# Fitting a nanobody to the charged and hydrophobic face of a MoaD/ThiS protein

This site poses a problem of mixed chemistry: charged side chains that prefer water lie beside exposed aromatic and aliphatic ones, and a binder must accommodate both. The target is a MoaD/ThiS family protein from a Nitrososphaeria archaeon. All structures and binding effects described here are computed, and none is measured.

Target sequence: MQVLIGLLSRQDFLYGVAIIRGGLGGAYPLITVKTRYYAYLREVTGLREEEIALEEGSTVADLVEKLVKRYGEPLRRYILTEDMELRPNIAVAVNGVKVSEEPLRKTLREGDTVVILPPISGGT

Starting nanobody: EVQLLESGGGLVQPGGSLRLSCAASGRTSNIINMAWFRQAPGKERELVSEIDFGGNTYYADSVKGRFTISRDNSKNTLYLQMNSLKPEDTAVYYCNAEQLSGERLVDYWGQGTLVTVSS

Structure prediction before any mutation:
């Protein structure tokens, strides 16, 4: 095992983020998901919904990363912490059902509809 | 278990105005969005306007500047003020509500109210 320095110096191994991105480039099939926006997210995007292309096997986290790239800090700040974790008051629903555990790790499939919801408390 | 009842439709001349109402009753908590859709004869139902629980609105391009959606939370009633009406606005107008019921998003629809714009 030439483990030592050679294997440990692989860029992909040293940075888990780089390993997660190992599918970039196009041998992977794409899926299409629909994202629906409510509240402030409608203001940020100017849309009620849109279709987003993702690589097969993508998660909600991968979807959110694309949205952050497209819409920038206003979207990122609203739904994620600076550590890129979902804010505790944000819910995610997939195909009309809330994801109760680790919403960002939920794997998406072709034709899924994803909704990102702020708290619904309160009447204005 | 949400009931929606539209009213306010009728016959009006081009350039006229109408105000549609949609009264919501039943278990109306956690409605996250309400909307007006319309369907003209021979056409698919299309979104006209919607307003979410944050008060954010959306309008189809064909009605921007002419239609105004609003909601009176004290009466659980959705409104659509339609000004400068055109023959192309002729359709049955439907109220829609989306509700987060437990962990599920559920849609409810009204029966529709007819708007006819004709000289």
């Amino acid at each position: 095992m030439q483990v030592l320095i050679g294997l440990l110096s692989r860029q992909d191994f040293l940075y888990g983020v780089a390993i997660i991105r190992g599918g970039l480039g196009g041998a992977y099939p794409l899926i299409t998901v629909k994202t629906r926006y409510y509240a402030y997210l409608r203001e940020v995007t100017g849309l009620r919904e849109e279709e987003i292309a993702l690589e097969e096997g993508s998660t909600v986290a991968d979807l959110v990363e694309k949205l952050v790239k497209r819409y920038g800090e206003p979207l990122r700040r609203y739904i994620l912490t600076e550590d890129m974790e979902l804010r505790p008051n944000i819910a995610v629903a997939v195909n009309g059902v809330k994801v109760s555990e680790e919403p960002l790790r939920k794997t998406l499939r072709e034709g899924d509809t994803v909704v990102i919801l702020p708290p619904i408390s309160g009447g204005t | 278990e949400v009931q929606l009842l539209e009213s306010g439709g009728g016959l009006v001349q081009p350039g006229g105005s109408l105000r549609l109402s949609c009264a919501a009753s039943g278990r109306t908590s956690n409605i996250i969005n309400m909307a007006w859709f319309r369907q003209a004869p021979g056409k698919e139902r299309e979104l006209v306007s919607e307003i979410d629980f944050g008060g954010n609105t959306y309008y189809a391009d064909s009605v921007k500047g002419r239609f105004t959606i609003s909601r009176d939370n004290s009466k659980n009633t959705l409104y659509l003020q339609m000004n400068s009406l055109k023959p192309e606005d002729t359709a049955v107008y439907y109220c829609n509500a989306e509700q987060l019921s437990g962990e599920r998003l559920v849609d409810y629809w009204g029966q529709g109210t007819l708007v006819t714009v004709s000289s």

Numbering is sequential along each chain and follows no antibody scheme. At the start, the binder's CDR1 lies against target Y38 and I120. CDR2 spans target A39, the helical R42 and E43, R48, and the loop carrying P118 and I120. CDR3 forms backbone hydrogen bonds with target G96 and K98. Every change is made in the binder, and each design is built on and compared with the best design so far.

## I32R and E50M

Binder I32 rests against target Y38 and I120, while binder E50 forms salt bridges with target R42 and R48. Predicted affinity falls sharply, and the starting design stays. No reliable pose emerges. Plausibly, methionine leaves the arginines without a countercharge while the new arginine brings charge to a hydrophobic patch.

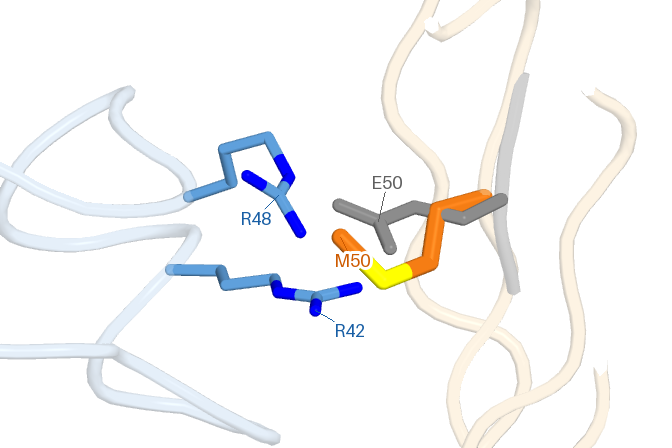
E50M laid onto the earlier pose, with the old side chain gray, the new one orange, and target R42 and R48 blue. Dashes in these pictures mark polar contacts in a single prediction; a bond that most other predictions lack is treated as absent in the text.

## N56F and E103V

Binder N56 touches target A39 and E43 and hydrogen-bonds to the A39 backbone. Binder E103 meets target K98 through packing and a backbone hydrogen bond. This design is expected to be a stronger binder, and both changes carry forward. F56 gives up the hydrogen bond but lies across target A39, Y40, R42 and E43, while binder V103 keeps its predecessor's contacts. Broader coverage of the helix may explain the gain, though neither change is isolated.

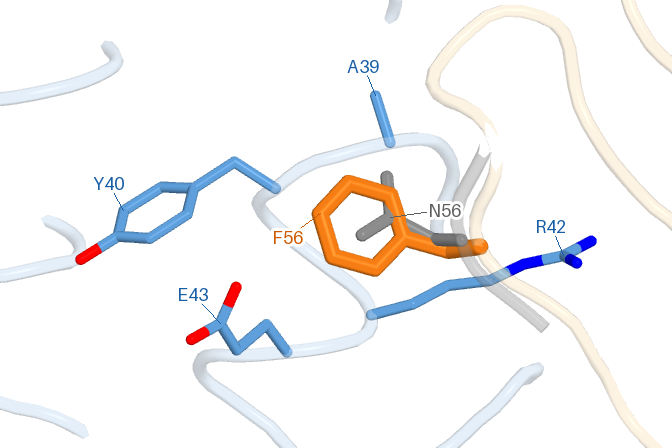
N56F beside target A39, Y40, R42 and E43.

## E50D and Y58S

In CDR2, E50 pairs with target R42 and R48, and binder Y58 leans on target R48. Predicted affinity rises, making this the best design so far. D50 keeps the salt bridges, whereas S58 only grazes the arginines. The shorter acid may hold its charge in place with less flexibility, but the contacts do not explain the gain.

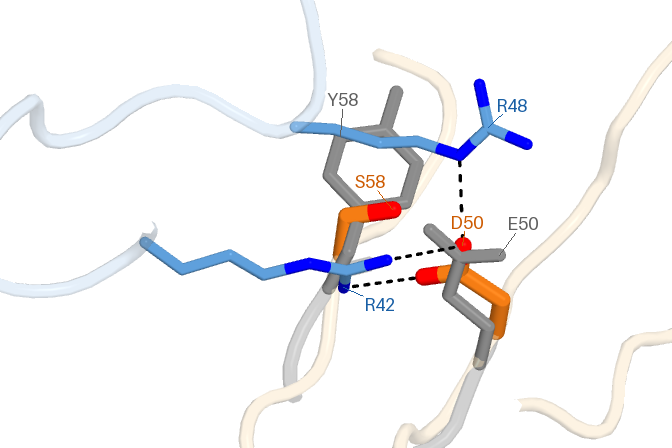
E50D and Y58S with target R42 and R48.

## F56Y, V103I and L105R

Binder F56 covers target A39, R42 and E43. In CDR3, V103 and L105 make the backbone bonds to target K98 and G96, respectively, and L105 also touches target V115. By the model, this design is far less likely to bind, and it is dropped. Its placement is uncertain. Arginine at a nonpolar contact is the most obvious suspect, although the milder changes could contribute.

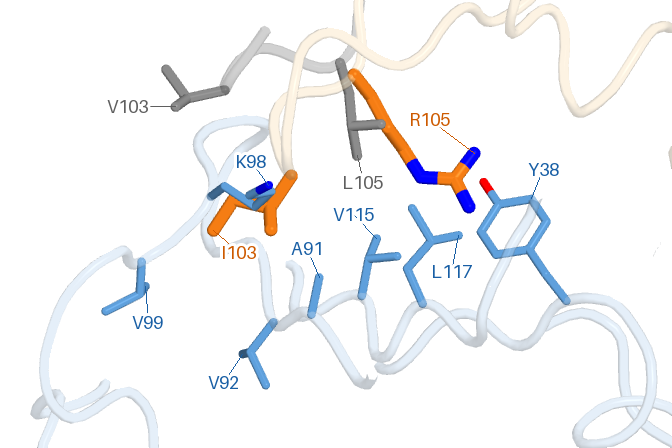
V103I and L105R on the earlier pose, with target Y38, K98, V115 and L117.

## N30W, F53Y and F56R

Binder N30 brushes target I120, binder F53 sits on target A39, P118 and I120, and binder F56 lies against the target helix. The design is far inferior by the score and is set aside. Yet W30 packs against target I120, Y53 hydrogen-bonds to the backbone of target P118, and R56 forms a salt bridge with target E43. These contacts do not explain the loss. Stripping water from the new polar groups may cost more than their bonds return.

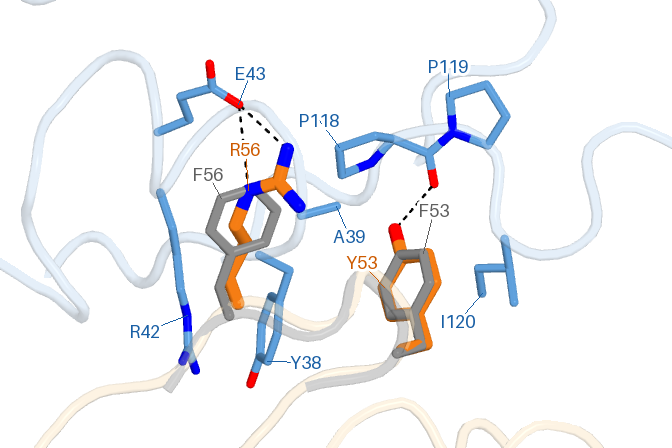
F53Y and F56R with target A39, R42, E43, P118 and I120.

## N33M, D50Y and F53M

Binder N33 touches target Y38, binder D50 pairs with the target arginines, and binder F53 contacts target A39, P118 and I120. A much weaker binder is expected, so nothing is kept. The model finds no dependable pose. Replacing a small acid with a bulky neutral ring probably hurts, as may losing the ring at binder position 53.

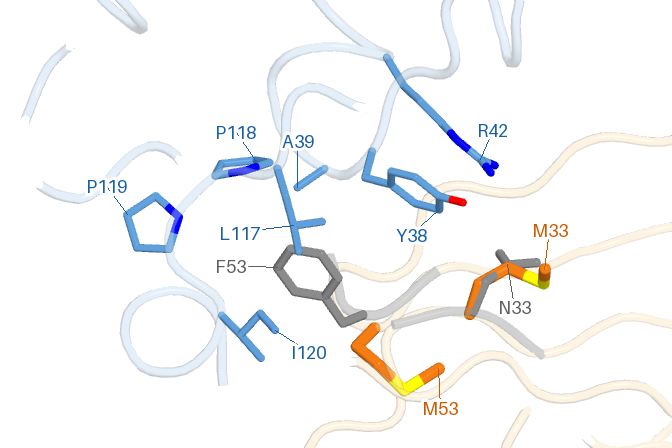
F53M and N33M on the earlier pose, with target Y38, A39, P118 and I120.

## I32V, N33S and D50E

In CDR1, I32 and N33 lie against target Y38, with I32 also reaching target I120. Binder D50 bridges the arginines. Predicted affinity falls steeply, and the changes are discarded. V32 keeps its contacts and adds target L117, and E50 retains the salt bridges, but S33 scarcely reaches target Y38. Thinner packing around that ring may be responsible, along with the longer acid.

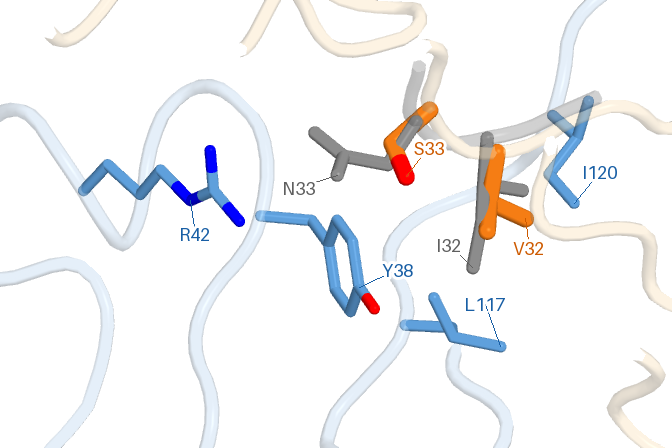
I32V and N33S with target Y38, R42, L117 and I120.

## N33D and D52L

Binder N33 contacts target Y38, while binder D52 hydrogen-bonds to the backbone of target A39 and pairs with target R42. The model makes binding much less likely, and the best design so far stands. No trustworthy pose is available. Leucine cannot make the polar interactions of D52, and an acid at binder position 33 apparently does not compensate.

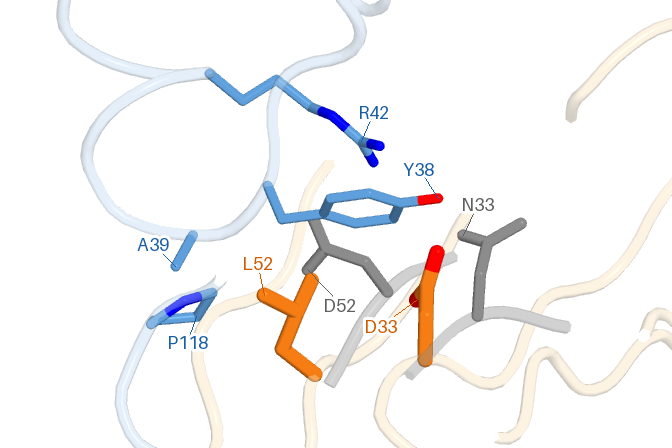
D52L and N33D on the earlier pose, with target Y38, A39, R42 and P118.

## N30L and D50E

Binder N30 lies at the edge of target I120, and binder D50 pairs with target R42 and R48. This design is inferior by the score and is not kept. L30 now rests on target I120, and E50 keeps the salt bridges while packing against target R48. The contacts offer no clear cause, but glutamate may fit less comfortably than aspartate.

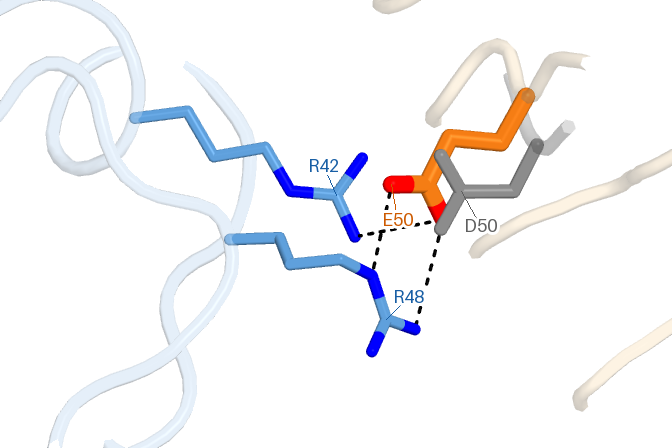
D50E with target R42 and R48.

## D50E and F56S

Binder D50 engages target R42 and R48, and binder F56 covers target A39, R42 and E43. Predicted affinity falls a long way, so neither change carries forward. E50 pairs only with target R48, and S56 makes just glancing contact with the helix. Lost ring packing and reduced charge pairing probably combine.

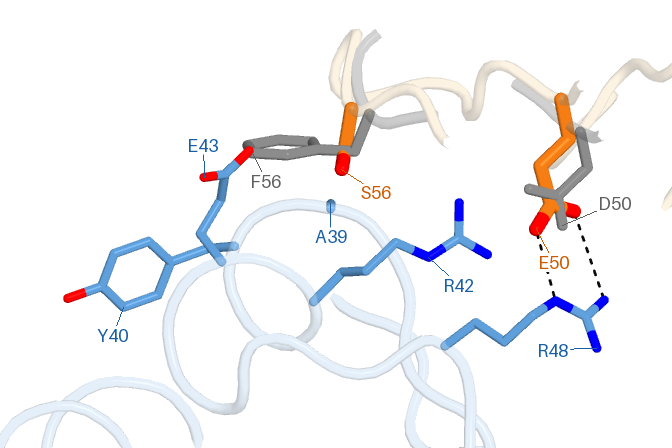
F56S and D50E with target A39, Y40, R42, E43 and R48.

## F56E and L100E

Binder F56 lies on the target helix, and L100 in CDR3 touches target K98 and I120. The design is expected to be a far weaker binder and is dropped. E100 gains a salt bridge with target K98, but E56 touches only target Y40 and the pose shifts. Despite some new contacts, binder I32 loses target Y38, binder D50 loses target R48, and binder D52 loses its hydrogen bond. Repulsion between E56 and target E43 could drive the rearrangement.

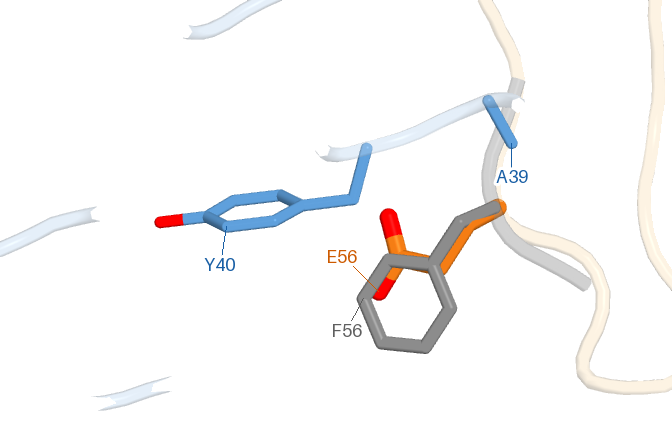
F56E with target A39 and Y40, the old binder laid onto the new pose.

## F53I and L105A

Binder F53 rests on target A39, P118 and I120, and binder L105 on target G96 and V115. By the score this design is far inferior, and it is discarded. Its contacts cannot be assigned with confidence. Both changes shrink hydrophobic side chains, which may leave gaps under CDR2 and CDR3 at once.

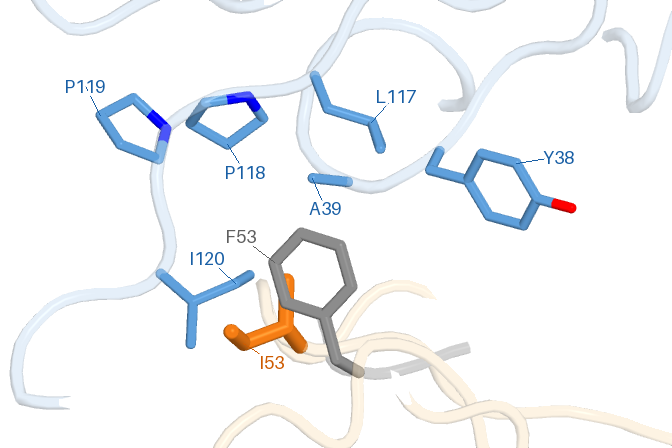
F53I with target Y38, A39, P118, P119 and I120.

## D50E, E98L and V103T

Binder D50 bridges the arginines, binder E98 hydrogen-bonds to target Y38, and binder V103 lies along target K98. Predicted affinity falls, and the best design so far stays. E50 contacts target Y38, A39 and R42 but no longer pairs with R48. Binder L98 replaces the hydrogen bond with packing, and T103 keeps only the backbone bond. The lost interactions may outweigh the added ones.

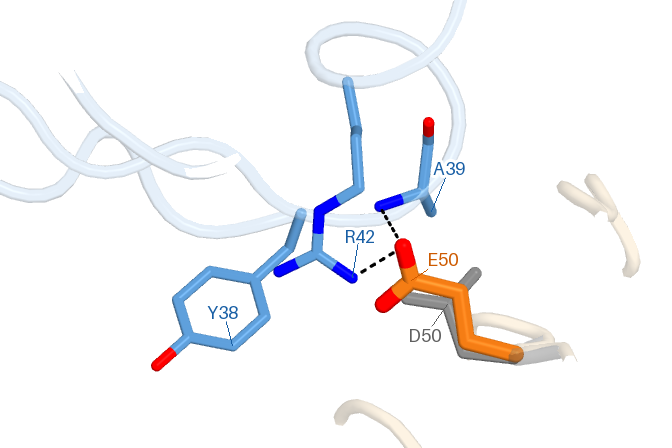
D50E with target Y38, A39 and R42, the old binder laid onto the new pose.

## N33L, S58Y and L105I

Binder N33 touches target Y38, binder S58 skims the arginines, and binder L105 contacts target G96 and V115. This design is more likely to bind, by the model, and all three changes are kept. L33 packs against target Y38, Y58 regains target R48, and I105 keeps target V115 and the backbone bond to G96. A more hydrophobic partner for the target tyrosine and restored arginine packing may both help, but the credit cannot be divided.

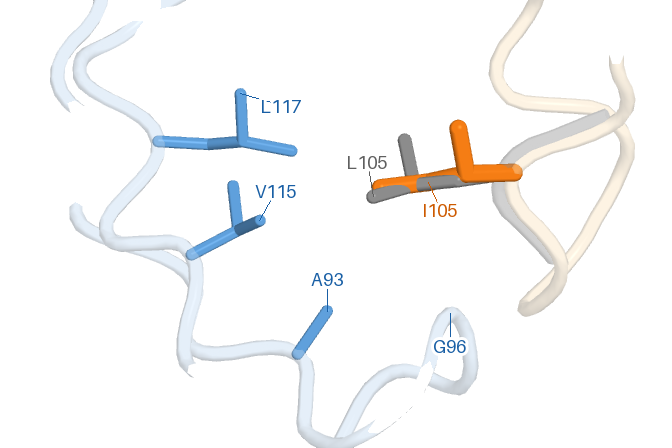
L105I with target A93, G96, V115 and L117.

## D50G, D52E and L100Y

Binder D50 and D52 both pair with target R42, with D50 also reaching target R48, while binder L100 touches target K98. A far weaker binder is predicted, and the changes are dropped. The pose is unresolved. Glycine removes a countercharge, and the longer E52 may miss the backbone of target A39.

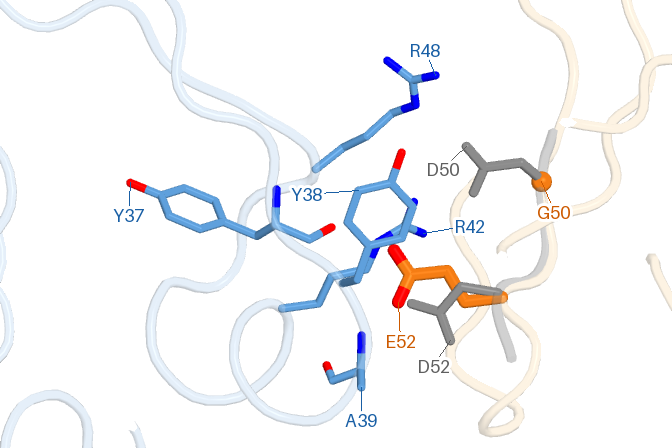
D52E and D50G on the earlier pose, with target Y38, A39, R42 and R48.

## I32K, D50N and D52N

Binder I32 sits against target Y38 and I120, and binder D50 and D52 face the target arginines. Predicted affinity falls heavily, leaving the best design so far unchanged. No convincing pose results. Asparagine preserves aspartate's size without its charge, which suggests that charge matters here, although lysine on the hydrophobic patch could also be responsible.

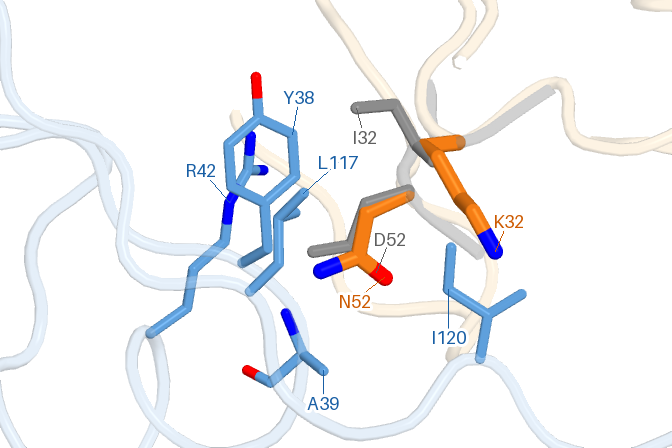
D52N and I32K on the earlier pose, with target Y38, A39, R42 and I120.

## N33L, E50D, N56F, E103V and L105I together

The best design overall carries these five changes, with binder position 58 back at its original tyrosine. It is far superior to the start by the score, and its interface is predicted with confidence.

Final nanobody: EVQLLESGGGLVQPGGSLRLSCAASGRTSNIILMAWFRQAPGKERELVSDIDFGGFTYYADSVKGRFTISRDNSKNTLYLQMNSLKPEDTAVYYCNAEQLSGVRIVDYWGQGTLVTVSS

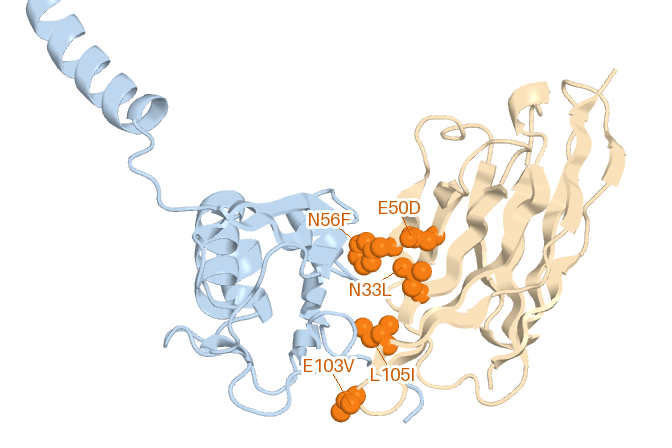
The whole final complex, with the target pale blue, the binder pale orange and side chains that differ from the start as orange spheres.

## What this target wants from a binder

The predictions favor short acids surrounded by hydrophobic packing, although changes always come in groups, so each single-position preference is an inference. Aspartates at binder positions 50 and 52 meet the charge of target R42 and R48. Every design that removes either acid loses a reliable pose, and every return to glutamate at 50 accompanies lower predicted affinity.

Around these acids, the model favors phenylalanine at binder position 53, against target P118 to I120, and at 56, across the target helix. Binder I32 and L33 give target Y38 aliphatic partners. In CDR3, V103 and I105 combine nonpolar packing with backbone bonds to target K98 and G96, while binder E98 makes polar contacts with target R36 and Y38. Binder position 58 appears more tolerant, since serine and tyrosine each occur in an improved design.

The predictions argue against putting charge at binder positions 32, 56 or 105 and against shrinking the side chains at 33, 53, 56 or 105. They also warn against trading hydrophobic packing for a new salt bridge, since the designs that do so are expected to bind far more weakly.